The target is a DUF4936 family protein from Undibacterium.

Target sequence: MDCYVYFKTPQAQAAQVLQEQALWQQAIAAQLGCQGKLQRRPEIRDGLQTWMEVYRDVPPDFPARLSALLASQSLPLLNSVPRHQELFVDC

Starting minibinder: SSEIIARALKELREELAWYRADRGGKYNSEDFNRFFQFIAAQPDLDLDDPKDVEKLKRFFVEELGMPEEVFYDVFERLKAKVARLQ

Structure prediction before any mutation:
């Protein structure tokens, strides 16, 4: 399956997003064995930037493991924003 | 061919995740998965045949309960992916 996670942050927080995401992706690689990527729209809507975490070819329990891992990390911005998971199953 | 359509559907996943993100998560990704499974199950699907297009639209609108406008947004993206892969 593929897992996409999007979240929105004020433009002023972009540097903190990038700092926390670097640590976040390291934790995911180390503990879940998955290398994700981070994307962002260049546009700003209502003062917000939209970010997308992309995880391809992950096992069915990955979304639950991802959420649990994030809750255990000292990543205050990433733990404070609403996260929206988008799951696509193989046909 | 069904192989080209399957590849196009796989490439469309990321684009539809962004489509939902841009629209505040309005449309359910599970319904997009059901639509993709329906497309993949069709033998000899021709995206330029109006009868095949109508069959896909009826499933999207009537079975999944999604707006016709969203069907055309998704369908045109699928056609573009298929055309690029041919």
């Amino acid at each position: 399956m593929d897992c996409y996670v999007y979240f929105k942050t004020p433009q002023a927080q972009a540097a903190q997003v990038l700092q926390e995401q670097a640590l976040w992706q390291q934790a995911i690689a180390a503990q879940l064995g998955c290398q994700g990527k981070l994307q962002r729209r260049p546009e700003i809507r209502d003062g917000l930037q939209t970010w997308m975490e992309v995880y391809r070819d992950v096992p069915p329990d990955f979304p639950a493991r991802l959420s649990a891992l994030l809750a255990s990390q000292s990543l205050p911005l990433l733990n404070s924003v609403p996260r929206h998971q988008e799951l696509f199953v193989d046909c | 061919s069904s192989e080209i359509i399957a590849r196009a559907l796989k490439e469309l996943r990321e684009e539809l995740a962004w489509y939902r993100a841009d629209r505040g998560g309005k449309y359910n990704s599970e319904d997009f998965n059901r639509f993709f499974q329906f497309i993949a199950a069709q033998p000899d699907l021709d995206l330029d045949d109006p009868k095949d297009v109508e069959k896909l639209k009826r499933f999207f609108v009537e079975e999944l309960g999604m707006p016709e406008e969203v069907f055309y947004d998704v369908f045109e993206r699928l056609k573009a992916k298929v055309a690029r892969l041919q």

All structures and binding effects described here are computed, not measured.

## Mutant 1: positions 14 and 17

The binder's first helix takes two swaps, E to D at position 14 and A to L at position 17. Binding is predicted to weaken sharply. In the starting design, E14 hydrogen-bonds to the target's Y4 and Q39 and forms salt bridges with its K37 and R56, while A17 sits against target Y4 and M52. The mutant has no reliable placement. Leucine may crowd the target's strands, but either swap could be responsible.

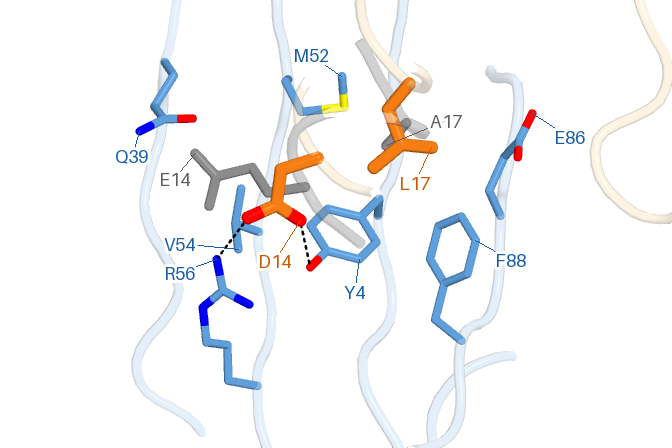
E14D and A17L near target Y4, Q39, M52 and R56, with old side chains gray, new ones orange and target residues blue. Throughout, dashed lines are the polar contacts of just the one model drawn; the text goes by what most predictions agree on, which may be fewer bonds.

## Mutant 2: positions 13 and 36

Swapping R to E at position 13 and F to L at position 36 leaves predicted binding about the same, so the starting sequence remains the working design. R13's salt bridges to target D2 and D90 disappear, but E13 pairs with target R56, and the binder's K10 takes over both acids, perhaps compensating. L36, in the second helix, still touches target F88.

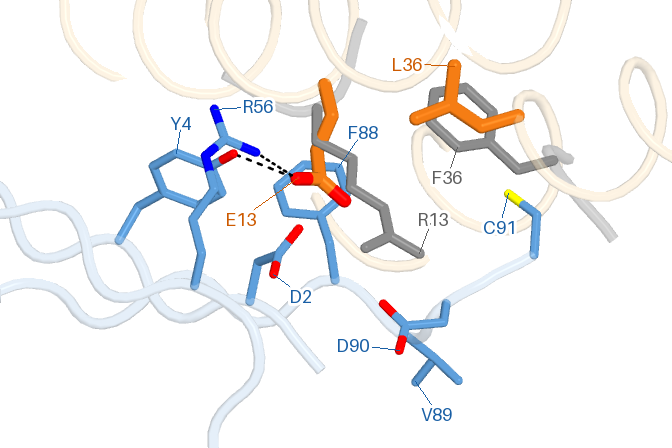
R13E and F36L beside target D2, R56, F88 and D90.

## Mutant 3: positions 14 and 17

E to A at position 14, together with A to I at position 17, is expected to hurt badly. No dependable complex emerges. Alanine cannot make E14's salt bridges, and branched isoleucine may fit poorly against target Y4 and M52.

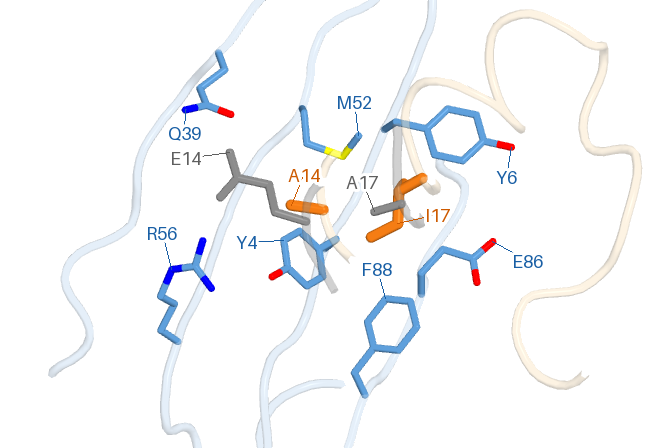
E14A and A17I near target Y4, Q39, M52 and R56.

## Mutant 4: positions 6 and 36

With A to K at position 6 and F to M at position 36, binding is predicted to strengthen, and this mutant becomes the working design. Position 6 has no lasting target contact before or after, and M36 rests on target F88 as phenylalanine did. Flexible methionine might fit better, but the contacts do not explain the gain.

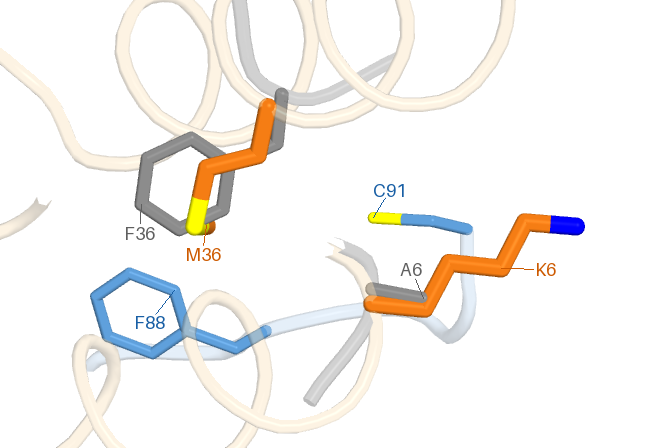
F36M and A6K, with target F88 and C91.

## Mutant 5: positions 13 and 21

R to L at position 13 and A to V at position 21 are predicted to weaken binding greatly, leaving the binder's position uncertain. Leucine gives up R13's salt bridges and, unlike the earlier glutamate, can form no replacement. Valine adds bulk where A21 meets target Y6. Either could matter.

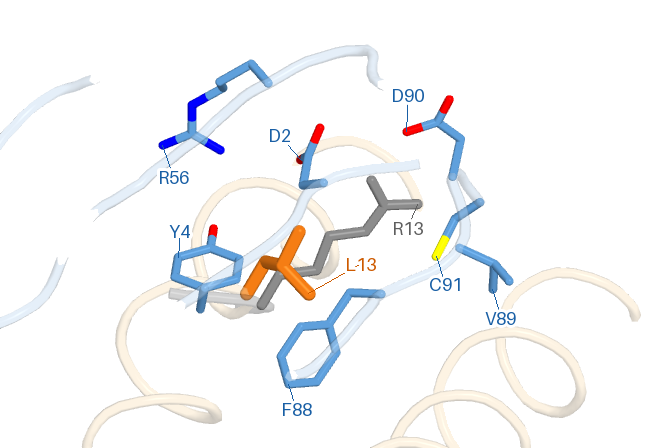
R13L among target D2, Y4, F88 and D90.

## Mutant 6: positions 17, 25 and 40

The swaps are A to M at position 17, G to A at position 25 and A to V at position 40. A large loss of binding is predicted. M17 leaves target M52 and spreads across Y6, E86 and F88, while the binder's L16 loses F88. In the loop between the helices, position 25 loses its backbone hydrogen bond to target Y6, possibly because that shape needs glycine's flexibility. V40 keeps the contact with target C91.

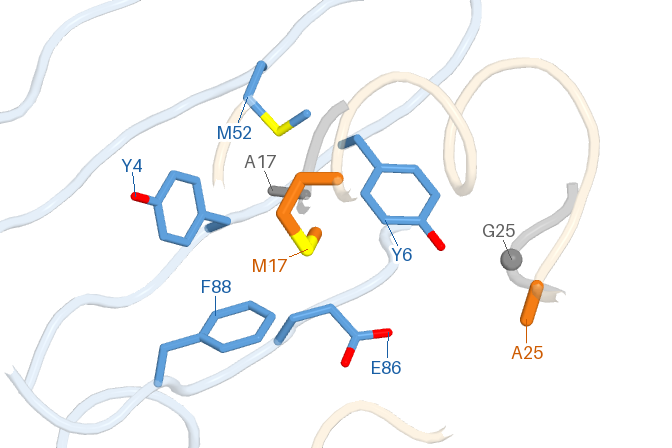
A17M and G25A near target Y4, Y6, M52 and F88.

## Mutant 7: positions 10 and 33

Changing K to R at position 10 and N to D at position 33 is expected to hurt considerably. R10 preserves the salt bridge to target D57. N33 hydrogen-bonds to the backbone of target L87 and V89, but D33 keeps only the V89 bond. Asparagine can both donate and accept hydrogen bonds, whereas charged aspartate only accepts, making this swap the likelier cause.

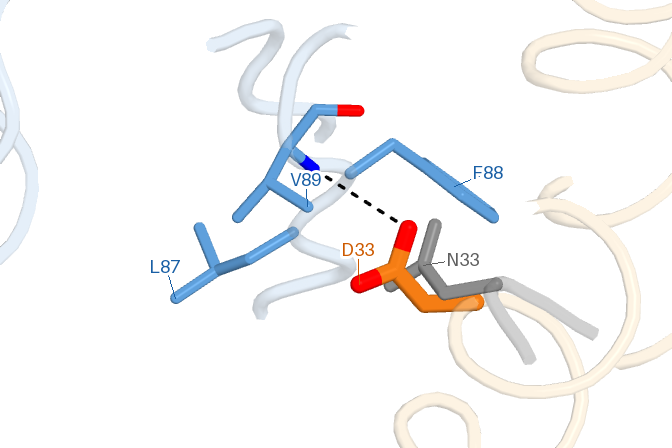
N33D beside target L87, F88 and V89.

## Mutant 8: positions 14, 16 and 17

This mutant combines E to R at position 14, L to Q at position 16 and A to F at position 17. Predicted binding weakens steeply, and no trustworthy arrangement is found. Arginine would bring positive charge toward target R56, glutamine makes the contact with target F88 polar, and phenylalanine needs far more room than alanine.

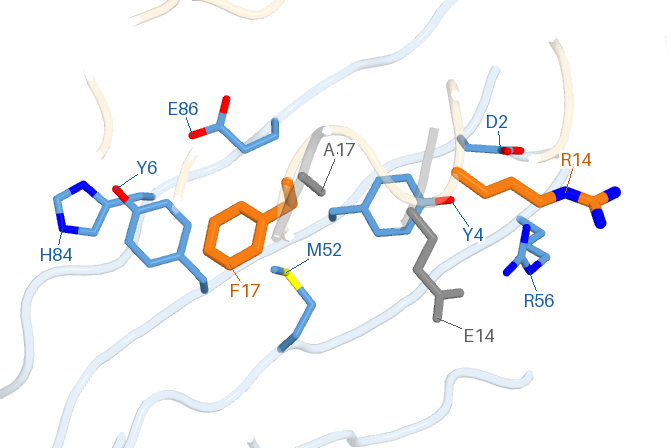
E14R and A17F laid onto the earlier design's pose, near target Y4, Y6, M52 and R56.

## Mutant 9: positions 22 and 32

D to N at position 22 and F to M at position 32 are expected to hurt severely. The mutant cannot be placed with confidence. Neutral asparagine cannot keep D22's salt bridge to R41 in a target loop. F32 only grazes target F88, though it might also support the binder's own fold.

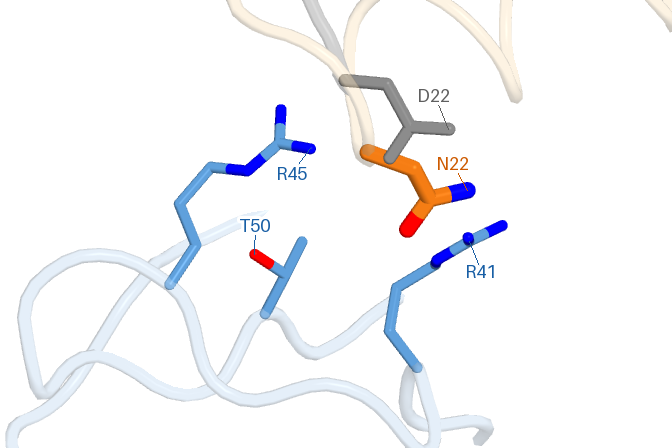
D22N near target R41, R45 and T50.

## Mutant 10: positions 12 and 24

L to I at position 12 and G to E at position 24 are expected to help, and both enter the working design. Position 12 has no persistent target contact, and loop position 24 just brushes target Y6 before and after. The binder's A21 loses its backbone hydrogen bond to target K8. These contacts leave the improvement unexplained.

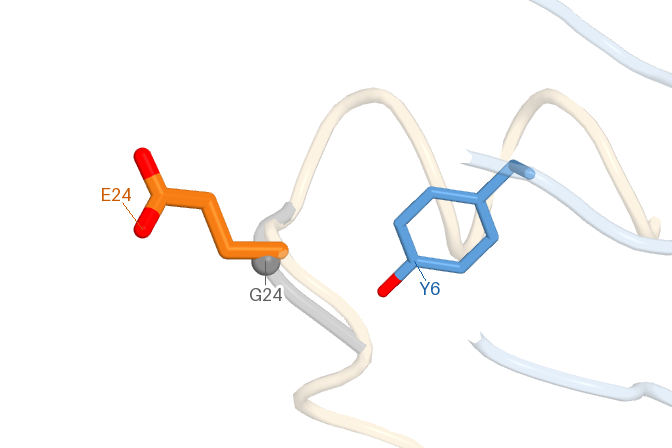
G24E beside target Y6.

## Mutant 11: positions 18 and 22

Swapping W to E at position 18 and D to Q at position 22 is predicted to weaken binding drastically, with no convincing complex. W18 hydrogen-bonds to target Q39 and lies across Q39, R40, R41, T50 and M52, a broad surface that glutamate probably cannot cover. Glutamine also removes the charge that pairs position 22 with target R41.

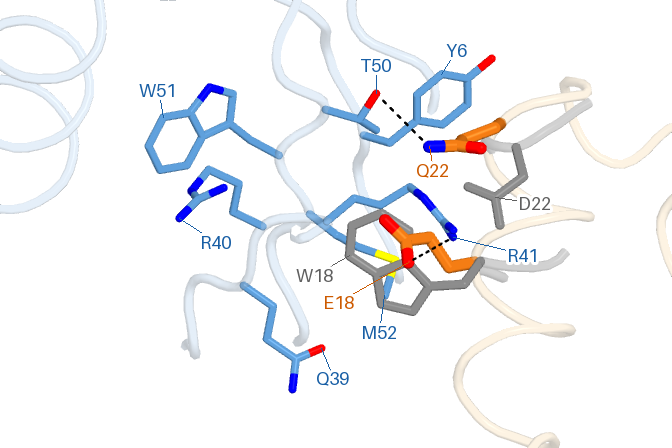
W18E and D22Q near target Q39, R40, R41, T50 and M52.

## Mutant 12: positions 20, 30 and 34

The swaps are R to A at position 20, E to D at position 30 and R to K at position 34. Binding is predicted to strengthen greatly, and all three join the working design. A20 still touches target E86 but gives up arginine's salt bridge. The binder's S29 now nestles against E86, gaining hydrogen bonds that include a backbone one. Removing arginine may make room for this, although positions 30 and 34, which make no steady target contact, could contribute indirectly.

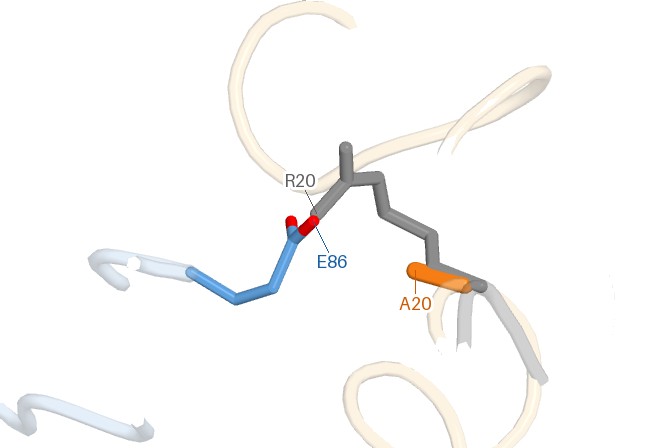
R20A beside target E86.

## Mutant 13: positions 14 and 17

E to L at position 14 with A to V at position 17 is expected to hurt. L14 touches target Y4 and Q39, but the hydrogen bonds and the R56 salt bridge vanish. V17 contacts more of the target, yet the binder's L16 and A20 lose contact, and E24 loses the salt bridge it now makes to target K8 in the working design. Extra bulk may shift the helix.

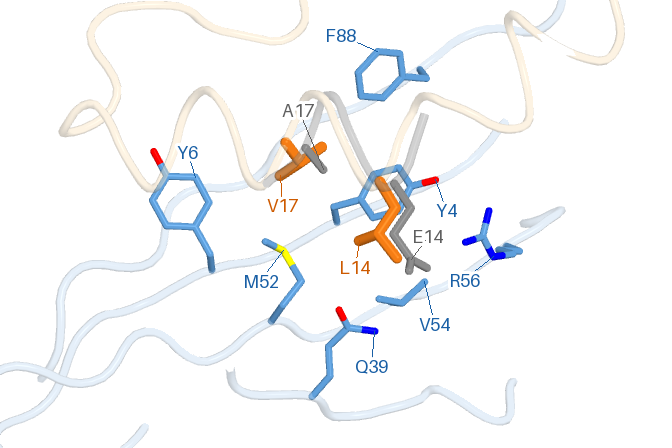
E14L and A17V near target Y4, Q39, M52 and R56.

## Mutant 14: positions 16 and 17

After L to W at position 16 and A to N at position 17, predicted binding is far weaker. The binder finds no clear resting place. Both side chains grow, possibly crowding target F88 and Y4, and asparagine brings a polar group to a largely nonpolar spot.

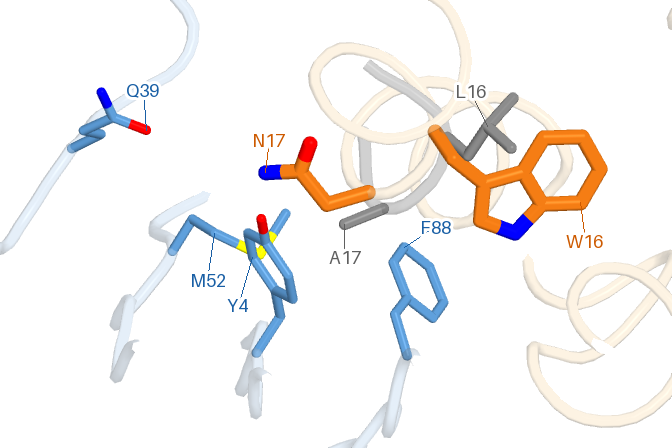
L16W and A17N near target Y4, M52 and F88.

## Mutant 15: positions 16 and 33

L to D at position 16 and N to A at position 33 are expected to hurt heavily, and the modelled placement is unreliable. Aspartate would put a charge against target F88, while alanine cannot reproduce N33's hydrogen bonds to the neighboring target backbone.

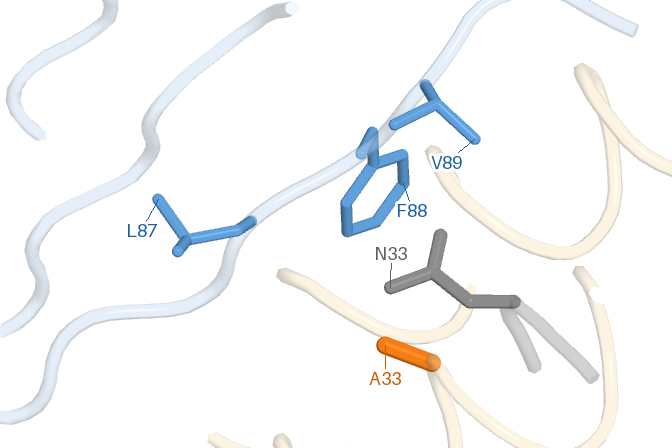
N33A beside target L87, F88 and V89.

## Mutant 16: positions 14, 20 and 21

Together, E to D at position 14, A to K at position 20 and A to Y at position 21 are predicted to weaken binding markedly. D14 keeps glutamate's partners, K20 restores a salt bridge to target E86, and Y21 reaches target K8 and T50. However, the binder's E24 loses K8, G25 loses its bond to target Y6, and S29 loses its backbone bond to E86. The larger residues at 20 and 21 may displace this stretch.

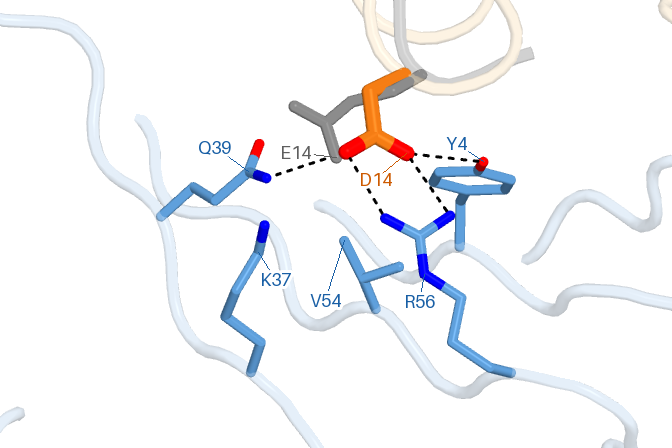
E14D among target Y4, K37, Q39 and R56.

## Mutant 17: positions 29 and 37

In the second helix, S to E at position 29 and Q to F at position 37 are expected to hurt substantially. S29's hydrogen bonds to target E86 and the L87 backbone disappear, and E29 sits near the like-charged E86. That probably outweighs F37's closer packing against target V89 and C91.

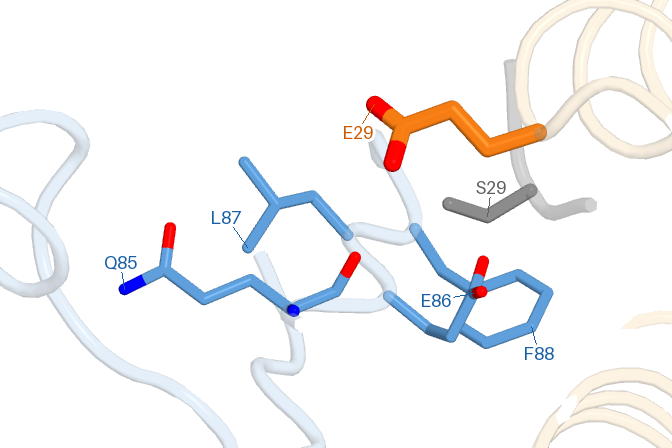
S29E near target E86, L87 and F88.

## Mutant 18: positions 21, 24 and 29

A to N at position 21, E to K at position 24 and S to V at position 29 are predicted to weaken binding strongly. No credible complex results. Asparagine may crowd target Y6, lysine would face the like-charged target K8, and valine lacks serine's hydrogen-bonding hydroxyl.

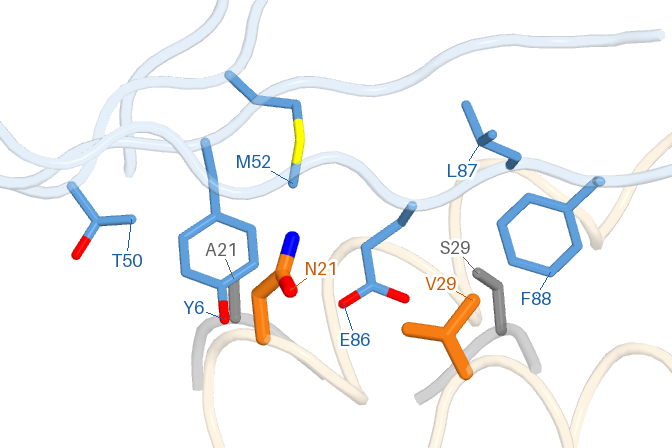
S29V and A21N laid onto the earlier design's pose, near target Y6, E86 and L87.

## What the predictions favor

Mutant 12 is the best design overall, with a confidently modelled interface and far stronger predicted binding than the start. It carries K6, I12, A20, E24, D30, K34 and M36.

Final sequence: SSEIIKRALKEIREELAWYAADREGKYNSDDFNKFMQFIAAQPDLDLDDPKDVEKLKRFFVEELGMPEEVFYDVFERLKAKVARLQ

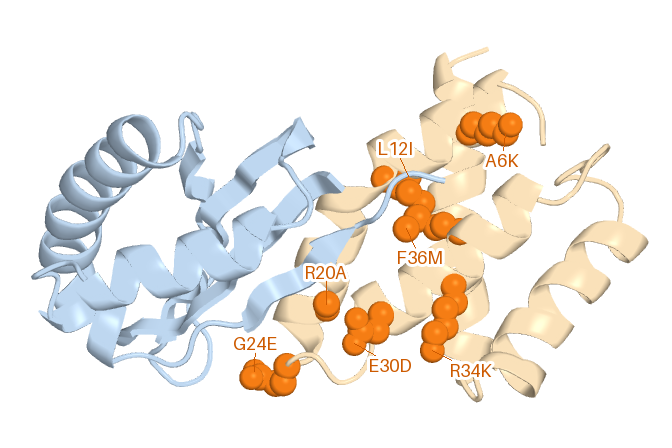
The final complex, with the target pale blue, the binder pale orange and side chains that differ from the start as orange spheres.

Every mutant combines swaps, so individual preferences are inferences. On the binder's first helix, the predictions favor tryptophan at 18 over target Q39 and M52, flanked by acids at 14 and 22 that pair with target R56 and R41. Alanine is favored at 17, 20 and 21, where the helix appears to need a close approach. R13 meets target D2 and D90, though its charge seems negotiable when other salt bridges compensate.

Target F88 favors nonpolar neighbors: the binder's L16, F32 and M36, with some latitude at 36. The target stretch from E86 to V89 favors neutral hydrogen-bonding side chains, serine at binder position 29 and asparagine at 33. In the binder's loop, G25 bonds to target Y6 and E24 complements target K8.

The predictions argue against bulk at binder positions 17, 20 and 21, acids at 29 and 33, and losing the charge at 14 or 22. An added contact is of doubtful value when it disturbs those around it.